How does a small binder hold a protein surface that is mostly oily but edged with charge? Oily side chains must fill the greasy ground without crowding it, and the few charges need partners of opposite sign. The target here is a DNA-binding transcriptional regulator of the ArsR family, from Methylobacteriaceae. Each structure, and each change in binding, is a computed prediction and not a measurement.

The target's sequence: MLNESETLGILIALAQESRLRILRLLLRELPAGLPAGRIAETLGCTPSTLSFHLGHLERVGLVHSRRRAQSIIYAANPETLSGLIGFLSQDCCGGVPESCLPVVPAPAACGPPQELVEG

The 70-residue minibinder that serves as the starting design: MKINKEFKEKVAEQLVRIYKRLLKRMEKEGRDTEEAREELFKEFVYIFIIVLDLIDFYFNAMKKRKKKNG

The two are predicted to dock like this:
Amino acid sequence: MLNESETLGILIALAQESRLRILRLLLRELPAGLPAGRIAETLGCTPSTLSFHLGHLERVGLVHSRRRAQSIIYAANPETLSGLIGFLSQDCCGGVPESCLPVVPAPAACGPPQELVEG
Amino acid sequence: MKINKEFKEKVAEQLVRIYKRLLKRMEKEGRDTEEAREELFKEFVYIFIIVLDLIDFYFNAMKKRKKKNG
């Protein structure tokens, strides 16, 4: 379960048009992701601008990268998004009132995200 | 979670709560200038729009995962 600080970092990362466009593209390309060059072509941004934004998204856990031969492949992390949405859809962690009451003792440790509604 | 309105209302309430906490922190840190408050407000209006739109993307993507698991 994300804590408030992690949630804030993710929200700030999403509050930029280019980063949002990158994330939406990569969500459509789950699970394989895309090479950075394909992302740049699709969105029409320079490689340096793309690299800057991908770095930010990776720092907050919204995307990850892996090396594939001579390419770097970026893919979205759906678990980070489910954690964000879980945090935002509840007043506190896990749906257990006492867990939310101690906001300090890392209610971030309130139940793992697998309790998220997938209905 | 098929009830988008009720779910989005909960999300909106939590976003407002976060926004108010950031305003209080800004005030406590002595950074609550008119310009800083305006910038935060603009960022959160944008965040509201993004999060509500992203909820639809997320649930659509999770439908595909649920189909594979079910």

On the target, the greasy ground is built largely from L8, L11, L14, L20, L23, L27, I85 and L88, while E4, E17, R24 and R28 bring charge. The binder meets it with two helices, called helix 1 and helix 2 below. The starting design has no confidently modelled pose, and it is the first running best.

What happens when V16, in the binder's helix 1, loses its side chain in the mutant V16→G?

Prediction: the mutation is advantageous, and G16 enters the running best. The starting pose is too uncertain to show what V16 does, and in the new model G16 has no steady contact with the target. The contacts therefore don't explain the gain.

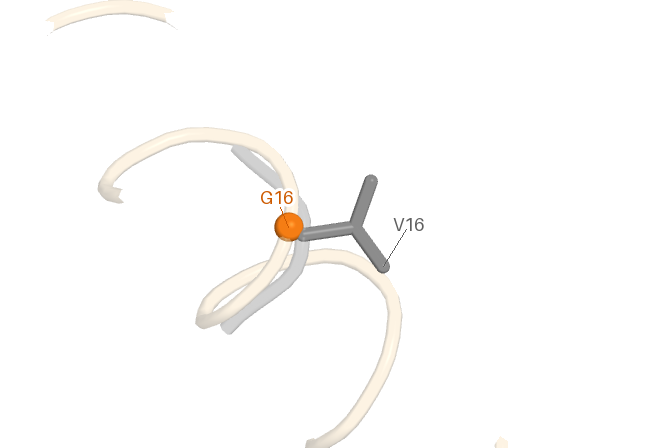
Close-up of V16→G, with the old side chain gray and the new one orange; no target residue, which would be blue, is close enough to be drawn. Throughout, dashed lines are the polar contacts of just the one model drawn; a bond that most other predictions lack is treated as absent in the text.

V11, in helix 1, rests against the target's L88 and also makes a backbone-to-backbone H-bond with it. What does the slightly larger side chain of V11→L do?

Prediction: computed binding goes down, so V11 stays. The mutant has no confident pose, and neither contact can be counted on. Leucine is as oily as valine, so its extra bulk may be the trouble.

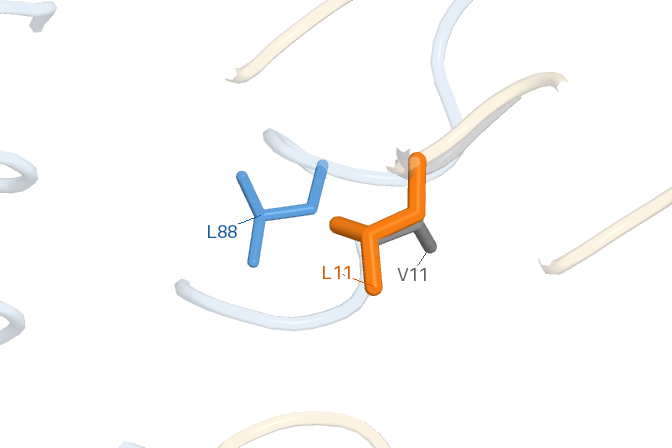
Close-up of V11→L beside the target's L88.

Y46, in helix 2, lies against the target's A15. Does its hydroxyl matter, as tested by Y46→F?

Prediction: the mutation is tolerated, with no real change, and the running best keeps Y46. F46 still lies against A15, although the pose shifts. The aromatic ring is common to both, which probably explains why the swap is neutral.

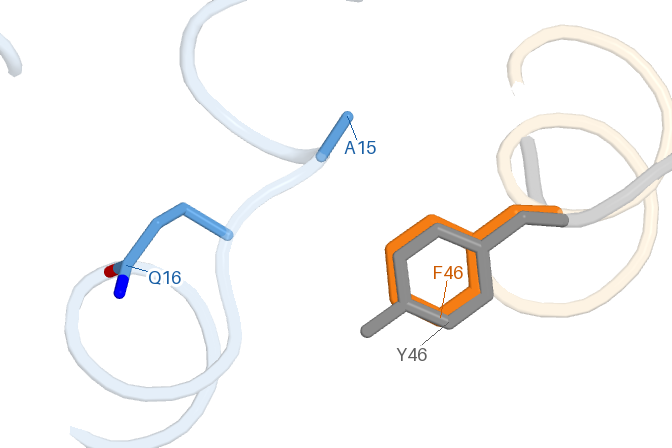
Close-up of Y46→F near the target's A15 and Q16.

L15, in helix 1, touches the target's L11 and L88. How does the larger, partly polar ring of L15→Y fare there?

Prediction: this one is damaging, and L15 stays. The confident pose is gone, and with it any reliable contact to L11 or L88. A polar hydroxyl brought into an oily spot is a likely cause, though size could contribute.

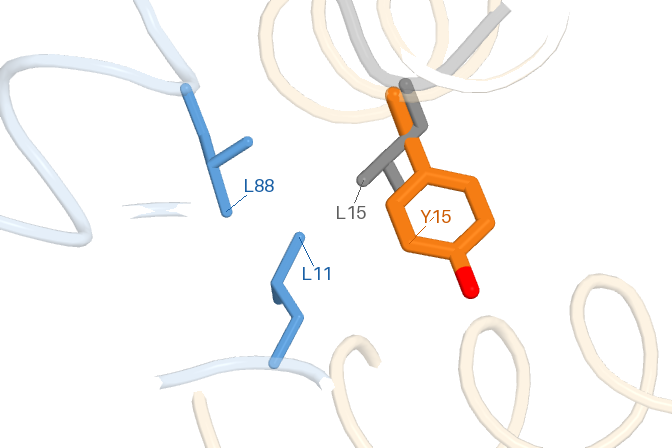
Close-up of L15→Y with the target's L11 and L88.

Q14, in helix 1, lies against the target's F87 and L88, and its side chain H-bonds to the backbone of F87. What if it becomes purely oily, as in Q14→L?

Prediction: the effect is strongly negative, and Q14 stays. No confident pose remains. Leucine can rest on oily neighbors but cannot form a side-chain H-bond, and that missing polarity plausibly accounts for the loss.

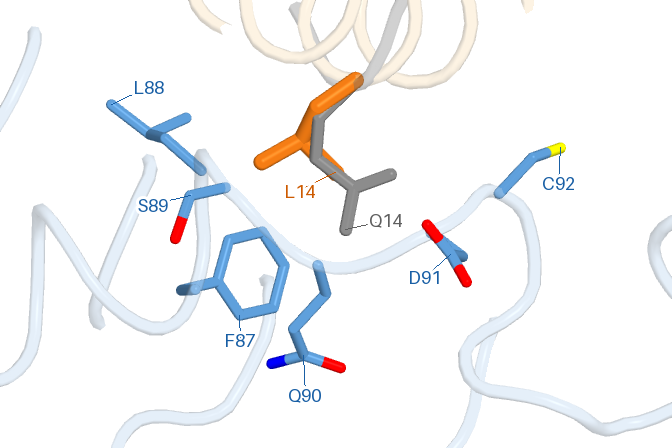
Close-up of Q14→L among the target's F87, L88, S89, Q90, D91 and C92.

Back at L15, what does a ring without the hydroxyl do, in L15→F?

Prediction: the mutation is tolerated, leaving computed binding about level, and L15 is kept. F15 still touches the target's L11 and L88, while the pose shifts and the binder's E13 loses its contact with C92. Set beside L15→Y, this suggests that the spot accepts a ring but not its polar hydroxyl.

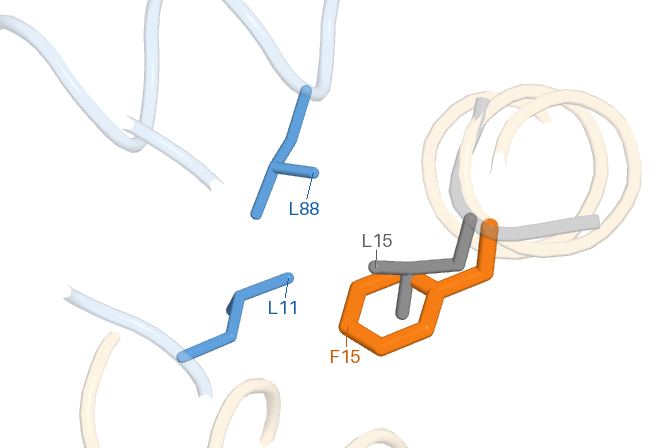
Close-up of L15→F with the target's L11 and L88.

Two mutations now come together: Q14→Y in helix 1, and I50→V in helix 2, where I50 lies against the target's L14, A15 and L20. How does the pair do?

Prediction: computed binding falls a long way, and both mutations are dropped. The mutant has no confident pose, so the contacts of both residues become unreadable. Tyrosine is much bulkier than glutamine and valine fills less space than isoleucine; either could hurt, and the pair cannot say which does.

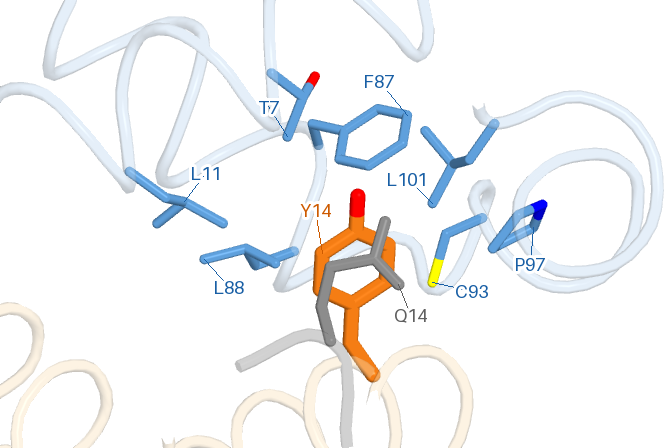
Close-up of Q14→Y near the target's T7, L11, F87, L88, C93, P97 and L101.

I18, in helix 1, touches only the target's E4. What does a longer, more flexible side chain do in I18→M?

Prediction: the effect is positive, and M18 joins the running best. M18 keeps E4 and adds L8 and L11. The shifted pose gives up V11's backbone H-bond with L88 and E13's contact with C92. Methionine's longer oily chain probably suits the leucines here.

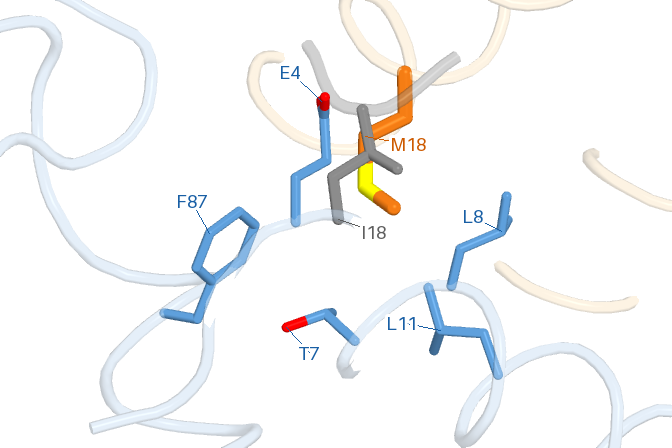
Close-up of I18→M with the target's E4, T7, L8, L11 and F87.

Another pair: K10→R in helix 1, where K10 touches the target's S89 and forms a salt bridge with D91, and F57→E in helix 2, where F57 lies against R24, L27 and R28. What is the joint result?

Prediction: the pair is advantageous, and both mutations are carried forward. R10 keeps S89 but loses the D91 salt bridge. E57 gives up L27 and R28 yet gains a salt bridge with R24, while Y58 loses its H-bond to the backbone of P78. An acid facing an arginine is a sensible match, but neither mutation is tested alone.

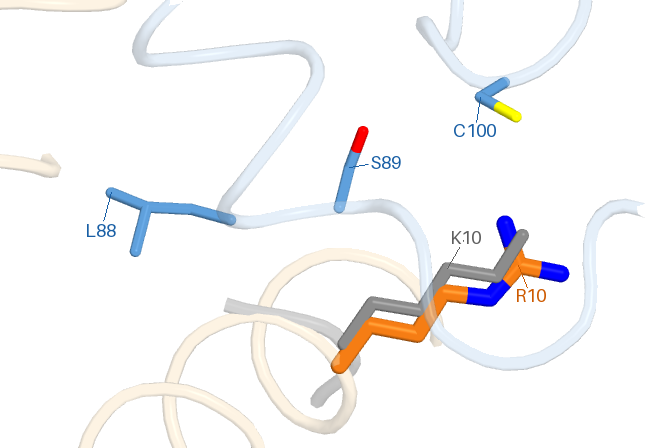
Close-up of K10→R with the target's L88, S89 and C100.

Helix 2 also carries D53, in a salt bridge with the target's R24, and I55, against I85. What do D53→E and I55→V do together?

Prediction: computed binding goes up again, and E53 and V55 both stay. E53 keeps the salt bridge and V55 keeps I85, while A61 loses its touch on L27 as the pose shifts. The listed contacts don't account for the gain, and the credit cannot be divided.

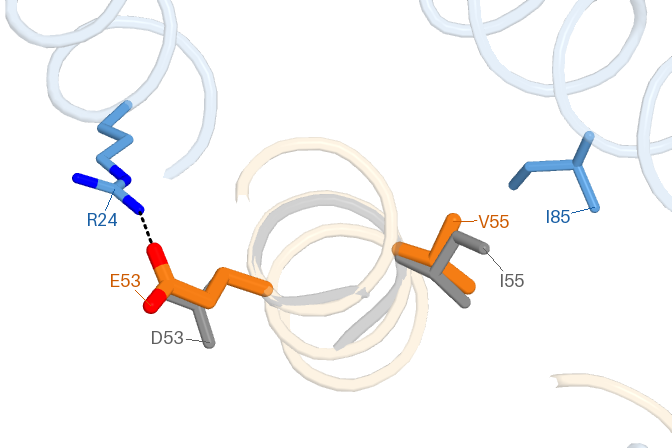
Close-up of I55→V and D53→E with the target's R24 and I85.

R65, towards the end of helix 2, lies against L30 in a loop of the target. What follows when its charge is replaced by an oily side chain, in R65→L?

Prediction: the mutation is advantageous and becomes part of the running best. L65 keeps L30 and adds its neighbor P31, though F59 loses I85 in the shifted pose. An oily side chain probably suits this oily pair better than a charged one.

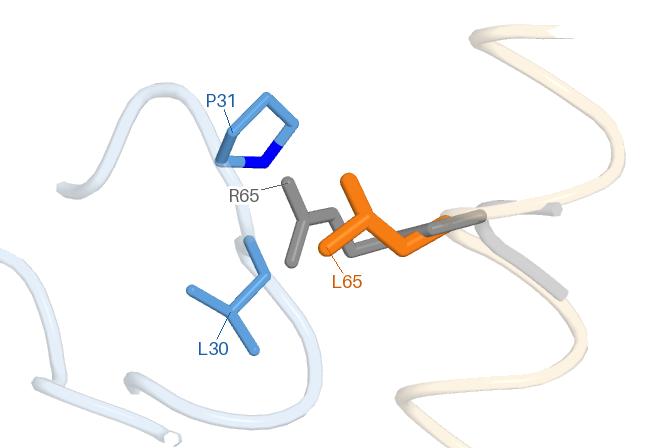
Close-up of R65→L with the target's L30 and P31.

F7, near the start of helix 1, touches the target's I85 and S89. Can a flexible oily chain stand in for the ring, in F7→M?

Prediction: this mutant is damaging, so F7 stays. M7 holds I85 but loses S89; elsewhere V51 lets go of L88 and L54 of L23. New contacts, including a salt bridge from R10 to D91 and V11's backbone H-bond with L88, don't make up for it. The aromatic ring may simply cover this spot better.

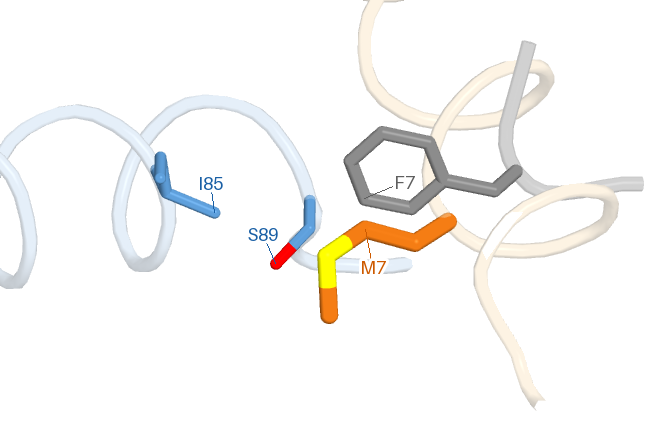
Close-up of F7→M with the target's I85 and S89.

L54, in helix 2, sits among the target's L14, L20 and L23. What does its branched isomer do, in L54→I?

Prediction: the change is tolerated, with binding computed as about equal, and L54 is retained. I54 keeps L23, trades L14 and L20 for L27, and the pose shifts. Both side chains are equally oily, which fits a neutral result.

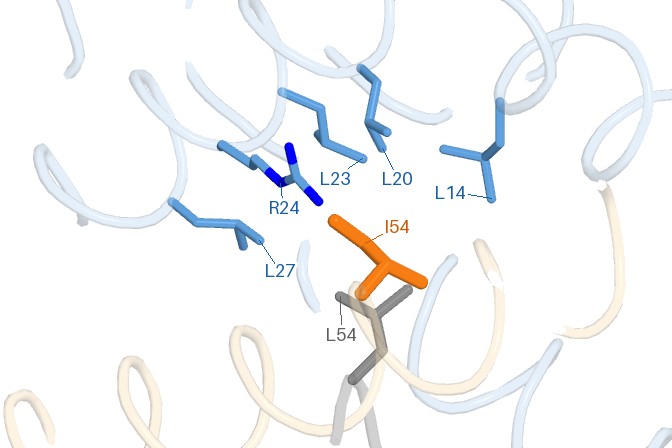
Close-up of L54→I with the target's L14, L20, L23, R24 and L27.

A12, in helix 1, has no steady contact with the target. Does a small hydroxyl matter there, in A12→S?

Prediction: it makes no clear difference, and A12 stays. S12 finds no steady contact either. V11 regains its backbone H-bond with L88 in the shifted pose, without a visible benefit.

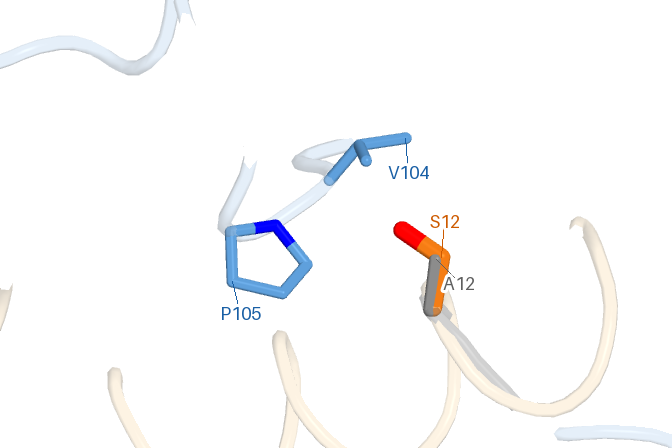
Close-up of A12→S near the target's V104 and P105.

In the current pose, Q14 lies against the target's F87 and L88 without its earlier H-bond. How does its shorter relative fare, in Q14→N?

Prediction: the mutation is tolerated, neither better nor worse, and Q14 remains. N14 H-bonds to the backbone of L88 and Q90 and keeps L88, but loses F87. Keeping the polar amide probably helps to make this swap acceptable.

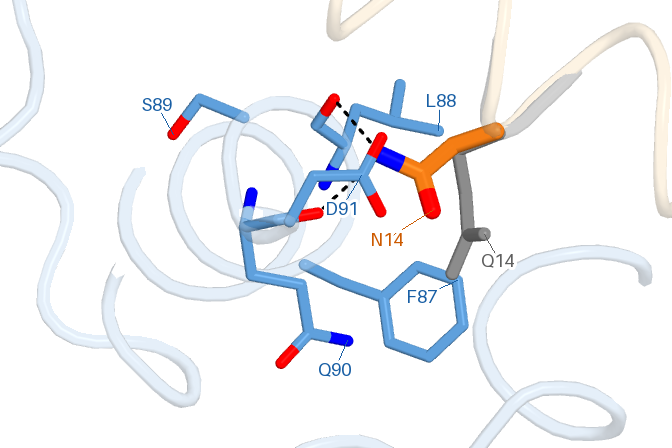
Close-up of Q14→N with the target's F87, L88, S89, Q90 and D91.

E35, in helix 2, has no steady contact with the target. What if its charge is removed, in E35→Q?

Prediction: computed binding holds steady, and E35 is kept. Q35 makes no steady contact either. Small H-bond gains at V11 and Q14 come with the shifted pose, but bring no clear advantage.

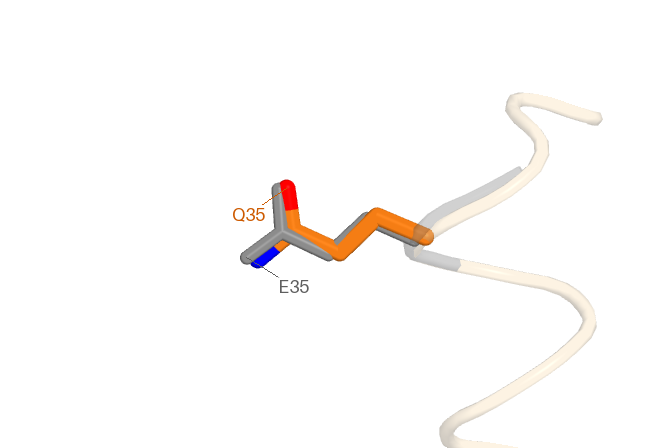
Close-up of E35→Q, with no target residue close enough to be drawn.

One more pair lies in helix 2: Y58→W, where Y58 touches the target's P78, L81, S82 and I85, and K64→D, where K64 only grazes R28. What do they do together?

Prediction: the effect is negative, and both are dropped. W58 keeps L81, S82 and I85 and H-bonds to the backbone of P78, while D64 has no steady contact. The contacts don't explain the loss, and neither mutation can be singled out.

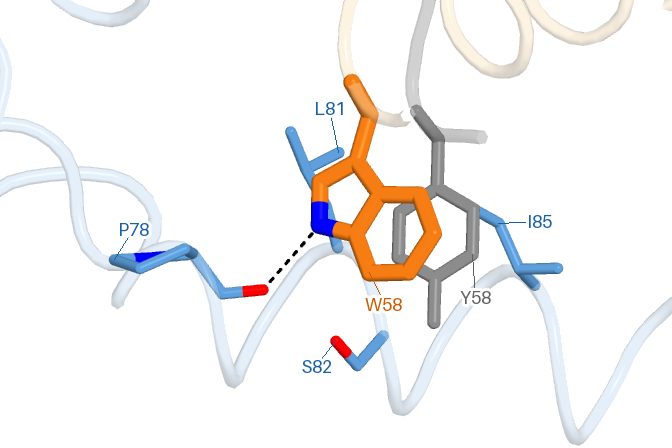
Close-up of Y58→W with the target's P78, L81, S82 and I85.

And if E35 keeps its charge on a shorter side chain, in E35→D?

Prediction: this is tolerated too, with no real change, so E35 stays. D35 has no steady contact with the target, as with E35 and Q35, which fits a position that matters little to binding.

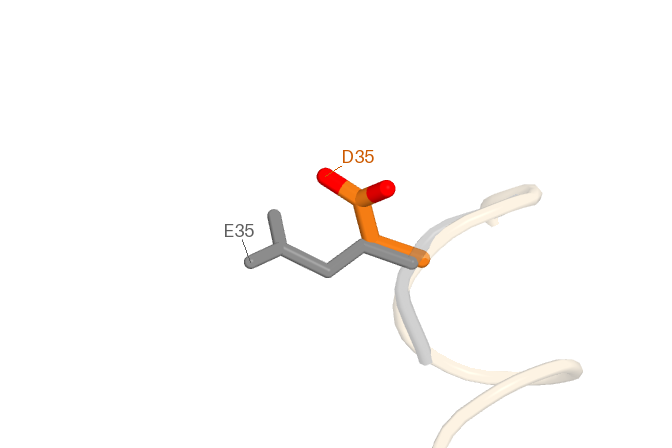
Close-up of E35→D, with no target residue close enough to be drawn.

Which design stands at the end? It is the running best after R65→L, carrying V16→G, I18→M, K10→R, F57→E, D53→E, I55→V and R65→L. It is predicted to bind far better than the starting design, through a confidently modelled interface.

The final design: MKINKEFKERVAEQLGRMYKRLLKRMEKEGRDTEEAREELFKEFVYIFIIVLELVDEYFNAMKKLKKKNG

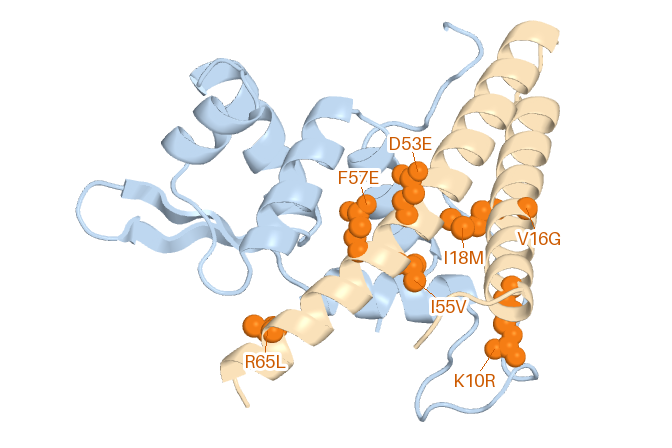
The whole final complex, with the target pale blue, the binder pale orange, and the side chains that differ from the start shown as orange spheres.

What, then, does this target want from a binder? The predictions favor two helices with oily side chains facing the leucine-rich ground. In helix 1, F7 covers I85 and S89, V11 and L15 meet L88, and M18 reaches E4, L8 and L11. In helix 2, I47, I50 and L54 line L11, L14, A15, L20 and L23, and L65 covers L30 and P31. Charge belongs where it finds its opposite: E53 and E57 pair with R24, and R21 pairs with E4, though R21 is never varied and the glutamates arrive alongside other mutations.

Position 14 favors a polar amide, Q or N. What to avoid is leucine at 14 or 11, tyrosine at 15, and methionine at 7. Tyrosine at 14 and tryptophan at 58 are suspect only, since each is tried with a second mutation. Positions 12 and 35 accept the small changes tried, and the benefit of glycine at 16 remains unexplained.